The target is a bacterial PemK-like protein.

Target sequence: MRKYEAGTVVEVVFPFEEENASKRRPALVLSDDGGATLIVTKITSRNKGRRWDVCIKRDQFNGLSVDSFVQVDRVIKLSRDKVCDLIPRGSVGPLQLAVIMEKIREFKELSADKTGKSG

Starting minibinder sequence: MTELEEAEELFERLGEAHKEARRKGETKSRGYRREVRDIVRSLREVLRPLYRSEEERELVLRALDELEEGAFEFPPDFDDYLRAFRYIVRELAR

The predicted pose of the binder on its target:
Amino acid sequence: MRKYEAGTVVEVVFPFEEENASKRRPALVLSDDGGATLIVTKITSRNKGRRWDVCIKRDQFNGLSVDSFVQVDRVIKLSRDKVCDLIPRGSVGPLQLAVIMEKIREFKELSADKTGKSG
Amino acid sequence: MTELEEAEELFERLGEAHKEARRKGETKSRGYRREVRDIVRSLREVLRPLYRSEEERELVLRALDELEEGAFEFPPDFDDYLRAFRYIVRELAR
């Protein structure tokens, strides 16, 4: 089984959500070294207007069923066995991935600085 | 004129075309769409000497498709797409 490239969209199952046990959620792979875990961020279809959500339009390549949002401030470590094999492989394009990675970097810089800029 | 200089002119032309089309609400018009496709085709030709592997070729071709689609359908910030692509091109030329 191959490692997932950064930018791959996978379906995952999260524990502790009994009502959602039959539901799969998309996640964006940020890195995968082939070990027991991979680094992902969640993808949601809900537009909550959050500052750190990055919009991803559904297209024929990324495997999303609806336009969605990547939560760049909620990067998590996920066990590999939570990735569903039934979901077709999909990926975001290199431009969208570059935008997402820049937003992650920006979030980390602002969080590390702690001195928030105010008007 | 070098390939990088030609690409930069095409990036500027695309950015200006998109800015005008968005201001006029015409990002779906046939004239704008034709201009975008012409520019993307030219970029494909100009960038061909810069990539040295099949992986780099696939990256560039995917990014060109993404840029074209972004110009038509979902440009929440098309300037970010242009900036990202110019960065990729400059990295290829190094």
């Amino acid at each position: 089984m191959r490692k997932y490239e950064a930018g791959t969209v996978v379906e995952v199952v999260f524990p502790f959500e009994e009502e959602n046990a039959s539901k799969r959620r998309p996640a964006l792979v940020l890195s995968d070294d082939g070990g027991a875990t991979l680094i992902v961020t969640k993808i949601t279809s809900r537009n909550k207007g959050r500052r750190w959500d990055v919009c991803i339009k559904r297209d024929q390549f990324n495997g999303l069923s609806v336009d969605s949002f990547v939560q760049v401030d909620r990067v998590i470590k996920l066990s590999r066995d939570k990735v569903c094999d039934l979901i077709p492989r999909g990926s975001v394009g290199p431009l969208q991935l570059a935008v997402i990675m820049e937003k992650i970097r920006e979030f980390k810089e602002l969080s590390a600085d702690k001195t928030g800029k105010s008007g | 004129m070098t390939e990088l200089e030609e690409a930069e002119e095409l990036f500027e032309r695309l950015g200006e075309a998109h800015k005008e089309a968005r201001r006029k609400g015409e990002t779906k018009s046939r004239g704008y769409r034709r201009e975008v496709r012409d520019i993307v085709r030219s970029l494909r030709e100009v960038l061909r000497p810069l990539y040295r592997s099949e992986e780099e070729r696939e990256l560039v071709l995917r990014a060109l498709d993404e840029l074209e689609e972004g110009a038509f359908e979902f440009p929440p910030d098309f300037d970010d797409y242009l900036r990202a692509f110019r960065y990729i091109v400059r990295e290829l030329a190094r």

All structures and binding changes here are computed by a model, not measured.

We begin with E66A+Y81E+F85W. In the starting binder, E66 on helix 3 lies against target G93 and L95 and hydrogen bonds to the backbone of L95 and Q96. On helix 4, Y81 touches target L95, Q96 and V99 and hydrogen bonds to Q96, while F85 rests on target L95. As for the outcome, the binder ends up with far worse predicted binding, and the model cannot place it reliably. Removing hydrogen bonds while reshaping the contacts around target L95 is a likely cause, but we cannot divide the blame among the replacements. The starting design remains the parent, meaning the best design so far, on which the next round is built.

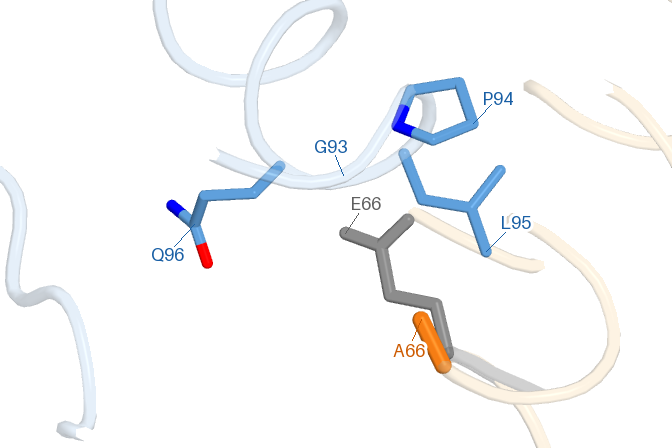
E66A is overlaid on the parent's pose near target G93, P94, L95 and Q96, with the old side chain gray, the new one orange and target residues blue. The close-ups each come from a single predicted structure, whose polar contacts are dashed; some don't hold up in repeat predictions, and the text doesn't count them.

Round 2 makes L82I on helix 4, where the leucine has no consistent contact with the target. For L82I, the model expects binding to hold about level. The isoleucine finds no lasting partner either, which probably explains why exchanging these similar side chains matters so little. The parent keeps L82.

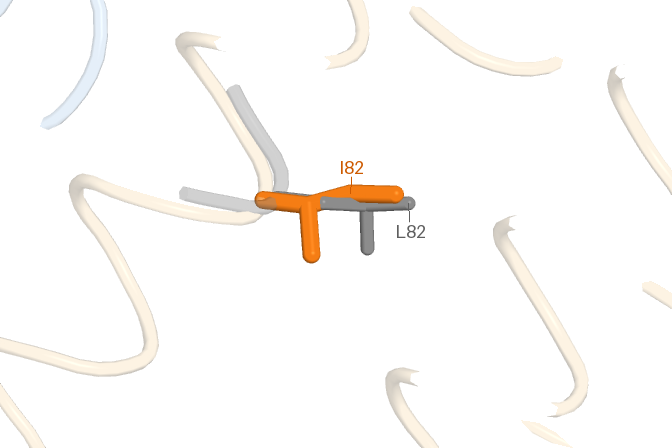
L82I is shown with no target residue near enough to draw.

Round 3 makes A84F+F85Y on helix 4. A84 only grazes target L95 and A98, and F85 sits against that same leucine. Against the target, this form is predicted to perform far worse than the parent. No dependable bound arrangement emerges. A phenyl ring may be too large for position 84, or the added hydroxyl at 85 may be unwelcome in nonpolar surroundings, and this round cannot separate the two. Neither replacement is kept.

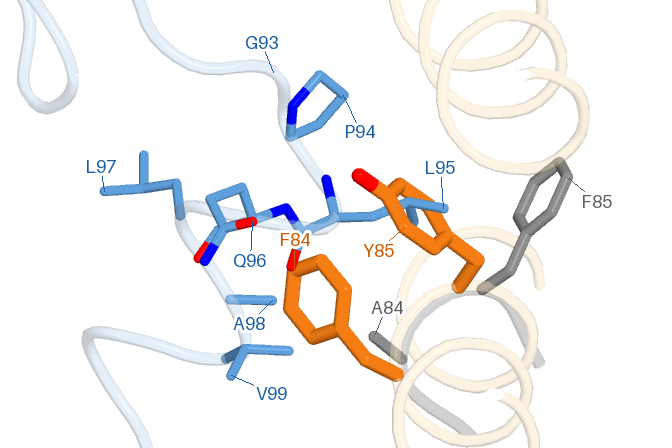
A84F+F85Y is overlaid on the parent's pose beside target residues G93 through V99.

Round 4 makes E66R+F74Y+D80S. E66 bonds to the backbone of target L95 and Q96, the loop residue F74 touches target K57, and D80 on helix 4 touches target V99. In this variant, the modelled interaction is greatly weakened, and its placement is too uncertain to read contacts from. One suspect is the charge reversal at 66. Target L95 and Q96 lie in the first turn of a helix, where exposed backbone NH groups generally welcome a carboxylate and suit arginine poorly. The other replacements may contribute too, and the parent stands.

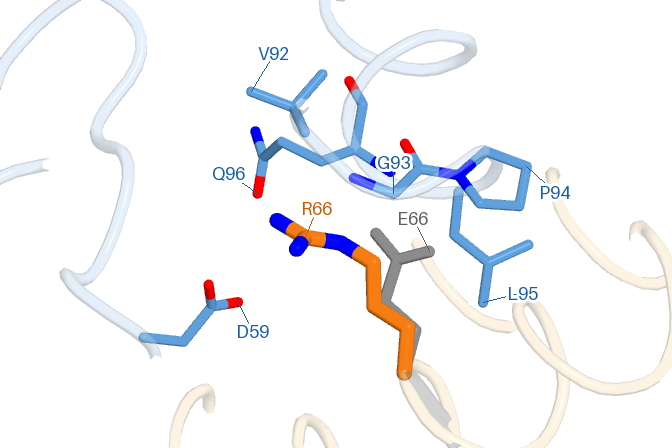
E66R is overlaid on the parent's pose near target D59 and V92 through Q96.

Round 5 makes E66F+Y81S. Both original residues touch target L95 and hydrogen bond to target Q96, with E66 also bonding to the L95 backbone. Where these replacements are made, predicted affinity drops steeply, and the model settles on no trustworthy complex. Phenylalanine cannot take over the glutamate's hydrogen bonds, and serine is probably too short to cover what tyrosine did. We leave both behind.

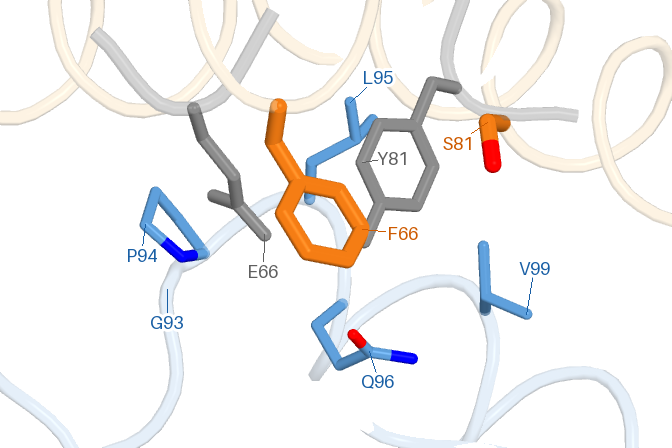
E66F+Y81S is shown with target G93, P94, L95, Q96 and V99.

Round 6 makes A84V alone, at the alanine that just reaches target L95 and A98. Following A84V, the target is expected to be bound better than by the parent. The valine nestles against target L95, A98, V99 and E102, suggesting that a modestly larger nonpolar side chain fills space that alanine leaves empty. The gain comes even though binder R62 loses its contact with target F61 and its hydrogen bonds to target S91. This variant becomes the parent.

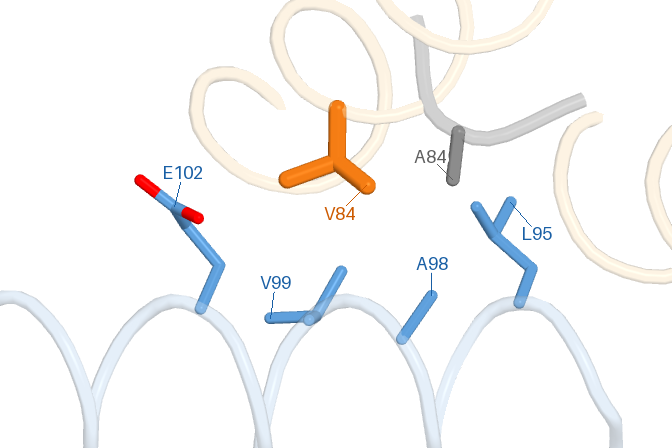
A84V is shown with target L95, A98, V99 and E102.

Round 7 makes L59N+E73S+D77Q. On helix 3, L59 touches target P94 and E73 forms a salt bridge with target K57. On helix 4, D77 has only glancing contact with target C55. As for this combination, the binder ends up binding better in the model. N59 and S73 retain little contact, but Q77 lies against target C55 and hydrogen bonds to the backbone of target D53. Elsewhere, binder R62 regains target F61 and binder E69 meets target K57, while binder E66 loses a contact with target P94. Glutamine is longer than aspartate and can donate a hydrogen bond, so it plausibly suits this target strand, although its effect is not isolated. All three replacements go forward.

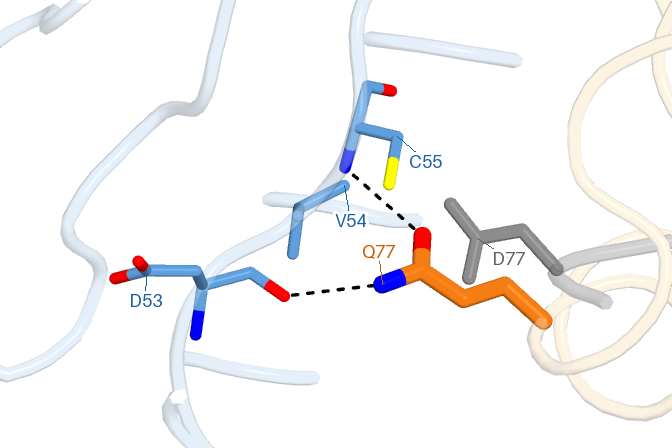
D77Q is shown with target D53, V54 and C55.

Round 8 makes P76G+Y81W on helix 4. P76 has no regular partner on the target. In the present parent, Y81 touches target L95 and V99 and hydrogen bonds to target Q96 and the C55 backbone. For this pair, the model expects binding to stay about the same. G76 also makes no lasting contact, and W81 covers target L95, Q96 and V99 without the tyrosine's hydrogen bonds. The broader ring may make up for those bonds, or the two replacements may offset each other. The parent is unchanged.

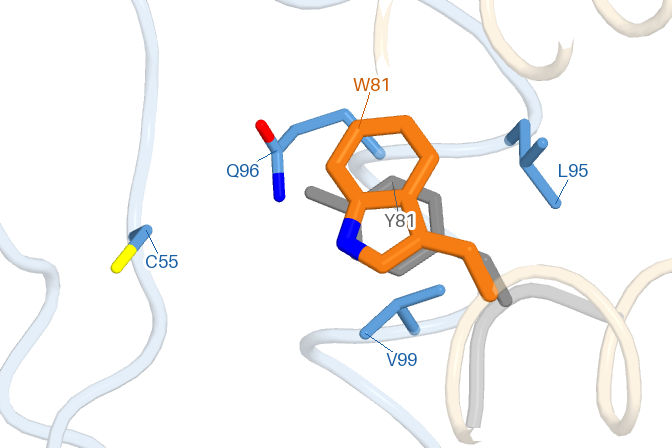
Y81W is shown with target C55, L95, Q96 and V99.

Round 9 makes E66Q+L67V on helix 3. E66 now bonds to the backbone of target G93, L95 and Q96, and L67 leans on target L95. Against the target, this form performs far worse than the parent in the prediction. Yet Q66 still bonds to the L95 and Q96 backbone, and V67 still touches L95. Binder V84 loses target E102, while binder N59 and R62 gain contacts, so the contacts alone do not explain so large a fall. The negative charge at 66 may matter at the start of the target helix, or the beta-branched valine may sit poorly in the binder's helix. Both are set aside.

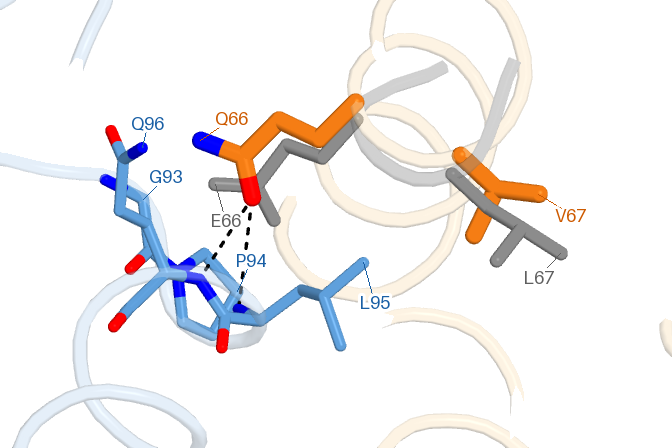
E66Q+L67V is shown with target G93, P94, L95 and Q96.

Round 10 makes F85Y by itself, adding a hydroxyl to the ring that meets target L95. Where F85Y is made, the binder's computed affinity falls sharply, and it can no longer be positioned with confidence. The likely reason is that this site has neither room nor a hydrogen-bonding partner for the hydroxyl. Notice that F85Y could account for round 3 on its own, leaving the effect of A84F unknown. F85 stays.

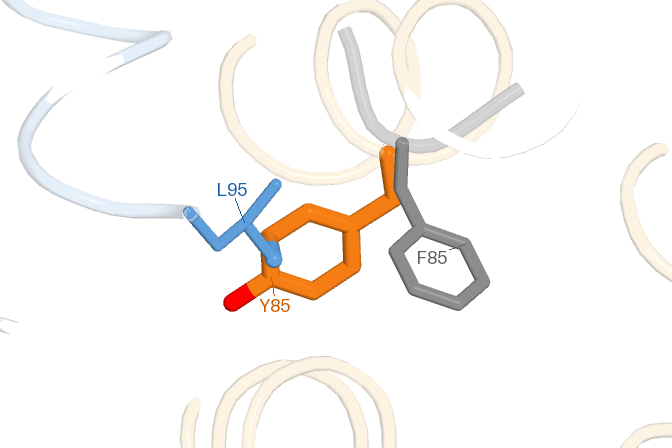
F85Y is shown with target L95.

Round 11 makes D80L+Y87R on helix 4. In this parent, D80 forms a salt bridge with target K103, and Y87 has no sustained contact. Following D80L+Y87R, the target is predicted to be bound better than by the parent. L80 gives up the salt bridge and rests on target V99. R87 pairs with target E102, although it also comes near the like charge of target R105. A wider nonpolar contact and the new salt bridge probably outweigh these costs, but their separate shares are unknown. Both replacements join the parent.

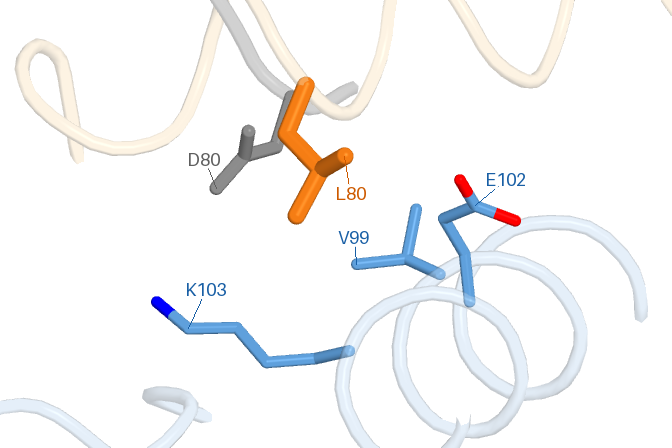
D80L is shown with target V99, E102 and K103.

Round 12 makes E66F alone. The glutamate touches target G93 and L95 and bonds to the backbone of L95 and Q96. As for E66F, the binder ends up with much poorer predicted binding. F66 touches only target Q96 and makes no backbone hydrogen bonds. Binder Y81 also loses its bond to Q96, though binder L80 gains contact with target K103. This isolates the importance of position 66 and suggests that nonpolar bulk cannot stand in for a carboxylate capping the target helix. We keep E66.

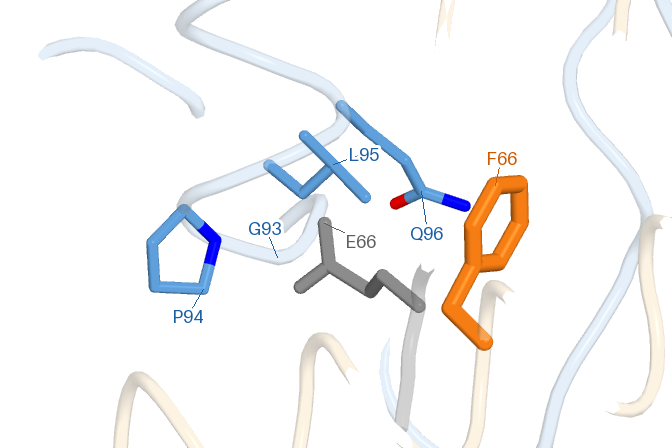
E66F is shown with target G93, P94, L95 and Q96.

Round 13 makes E66M+L67V, changing that backbone-bonded glutamate and the neighboring leucine, both of which touch target L95. For this pair, the model expects binding to fall. M66 lies against target L95 and Q96 without hydrogen bonding, and V67 scarcely reaches L95. Binder Y81 and I88 gain contact with target Q96 and L95, respectively, while binder R62 loses target P94. The missing carboxylate and the shorter side chain at 67 are both plausible causes. The drop is milder than with E66Q+L67V, albeit from a different parent, so hydrogen bonds alone are unlikely to tell the whole story. The parent stands.

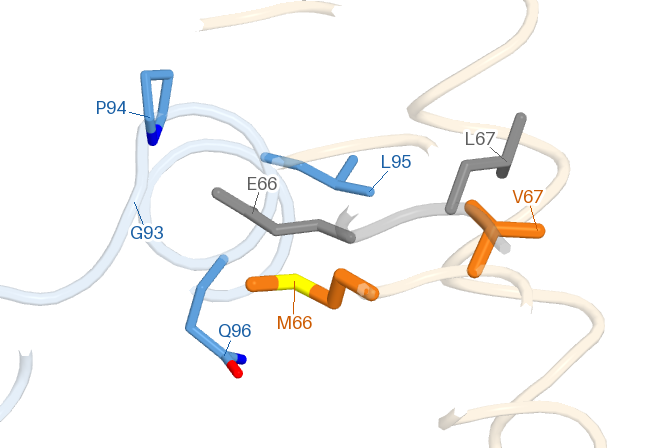
E66M+L67V is shown with target G93, P94, L95 and Q96.

Round 14 makes L80K+F85L, where L80 touches target V99 and F85 touches target L95. Against the target, this form is predicted to perform worse than the parent. K80 still meets V99, but L85 only brushes L95. Binder E69, F74 and V84 lose their contacts with target K57, I56 and V99, respectively, although binder R62 gains a hydrogen bond to target S91. The smaller residue at 85 may loosen the fit, and a lysine at 80 may be repelled by target K103. Neither is carried forward.

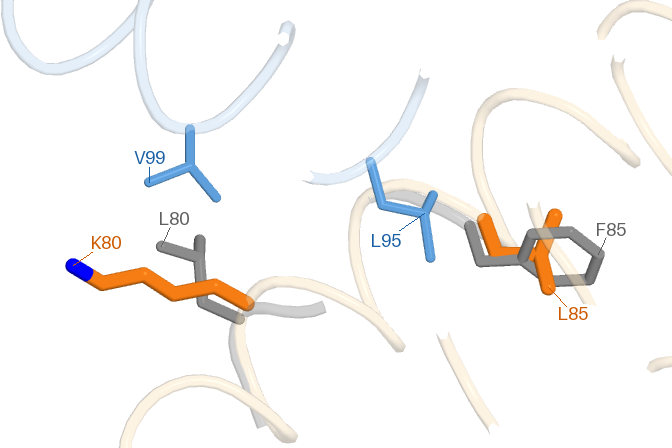
L80K+F85L is shown with target L95 and V99, with the parent overlaid on the variant's pose.

Round 15 makes G70A+Y81W. G70 on helix 3 has no stable target contact, while Y81 touches target L95 and V99 and hydrogen bonds to target Q96. In this variant, the predicted interaction is strengthened. W81 spreads across all three of those target residues, and A70 still has no stable contact. Alanine generally favors a helix more than glycine does, so it may steady the binder while tryptophan broadens the contact. Since Y81W brings no net gain alongside P76G in round 8, we cannot credit tryptophan alone. The pair enters the parent.

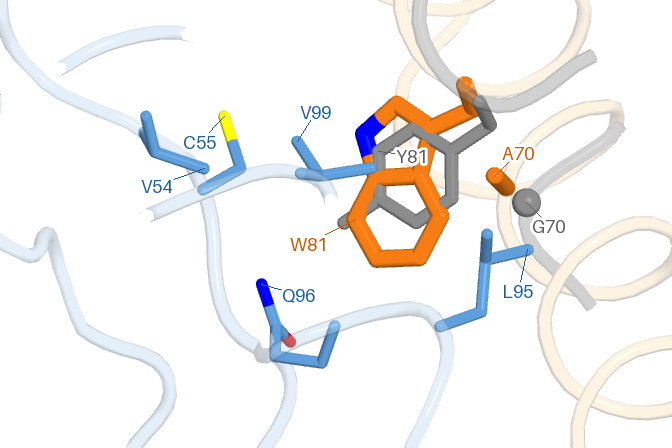
G70A+Y81W is shown with target V54, C55, L95, Q96 and V99.

Round 16 makes Q77Y. The glutamine touches target C55 and hydrogen bonds to the backbone of target D53 and C55. Where Q77Y is made, predicted affinity declines. The tyrosine keeps the C55 contact but not the hydrogen bonds, supporting the inference that this strand is better met by an amide, which can both donate and accept, than by a bulky ring. Q77 is retained.

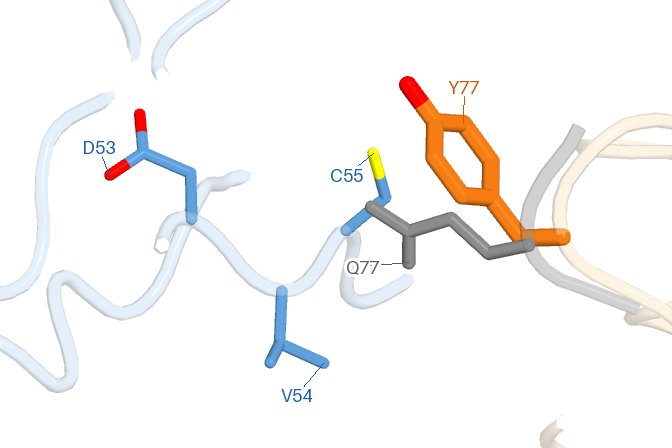
Q77Y is shown with target D53, V54 and C55.

The best design is therefore the one from round 15, carrying L59N+G70A+E73S+D77Q+D80L+Y81W+A84V+Y87R. It is predicted to bind far better than the starting design, and its interface is modelled with confidence.

Final sequence: MTELEEAEELFERLGEAHKEARRKGETKSRGYRREVRDIVRSLREVLRPLYRSEEERENVLRALDELEEAAFSFPPQFDLWLRVFRRIVRELAR

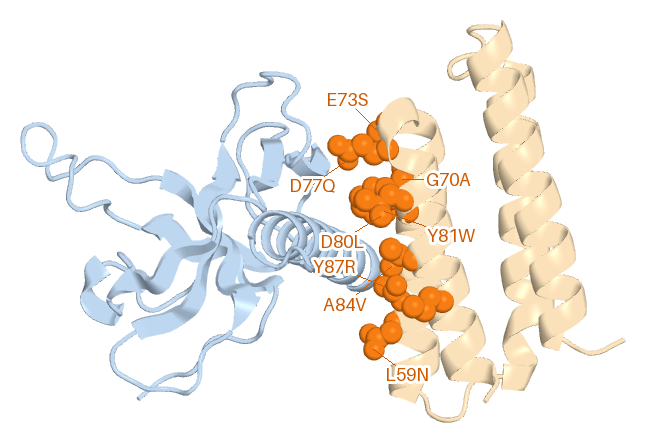
The whole final complex is shown with the target pale blue, the binder pale orange and the side chains that differ from the start as orange spheres.

What does this target want from a binder? The predictions favor a nonpolar surface fitted around target L95, A98 and V99. The binder supplies it with leucine at 67 and 80, a large aromatic ring at 81, a compact valine at 84 and phenylalanine at 85. Beside this patch they favor glutamate at 66, bonded to the backbone at the start of the target helix, and glutamine at 77, bonded to the backbone of target D53 and C55. Single replacements give the clearest support for E66, Q77, V84 and F85. Around the edge, binder R83 and R87 pair with target E106 and E102, binder F74 covers target C55 through K57, and binder R62 touches target F61 and P94, though none of these is tested alone.

The predictions argue against giving up the glutamate at 66, since every variant that does so fares worse. They also disfavor tyrosine at 77 or 85. Small or charged residues at 81, valine at 67, lysine at 80 and leucine at 85 deserve caution too, although each appears only in combination with other replacements.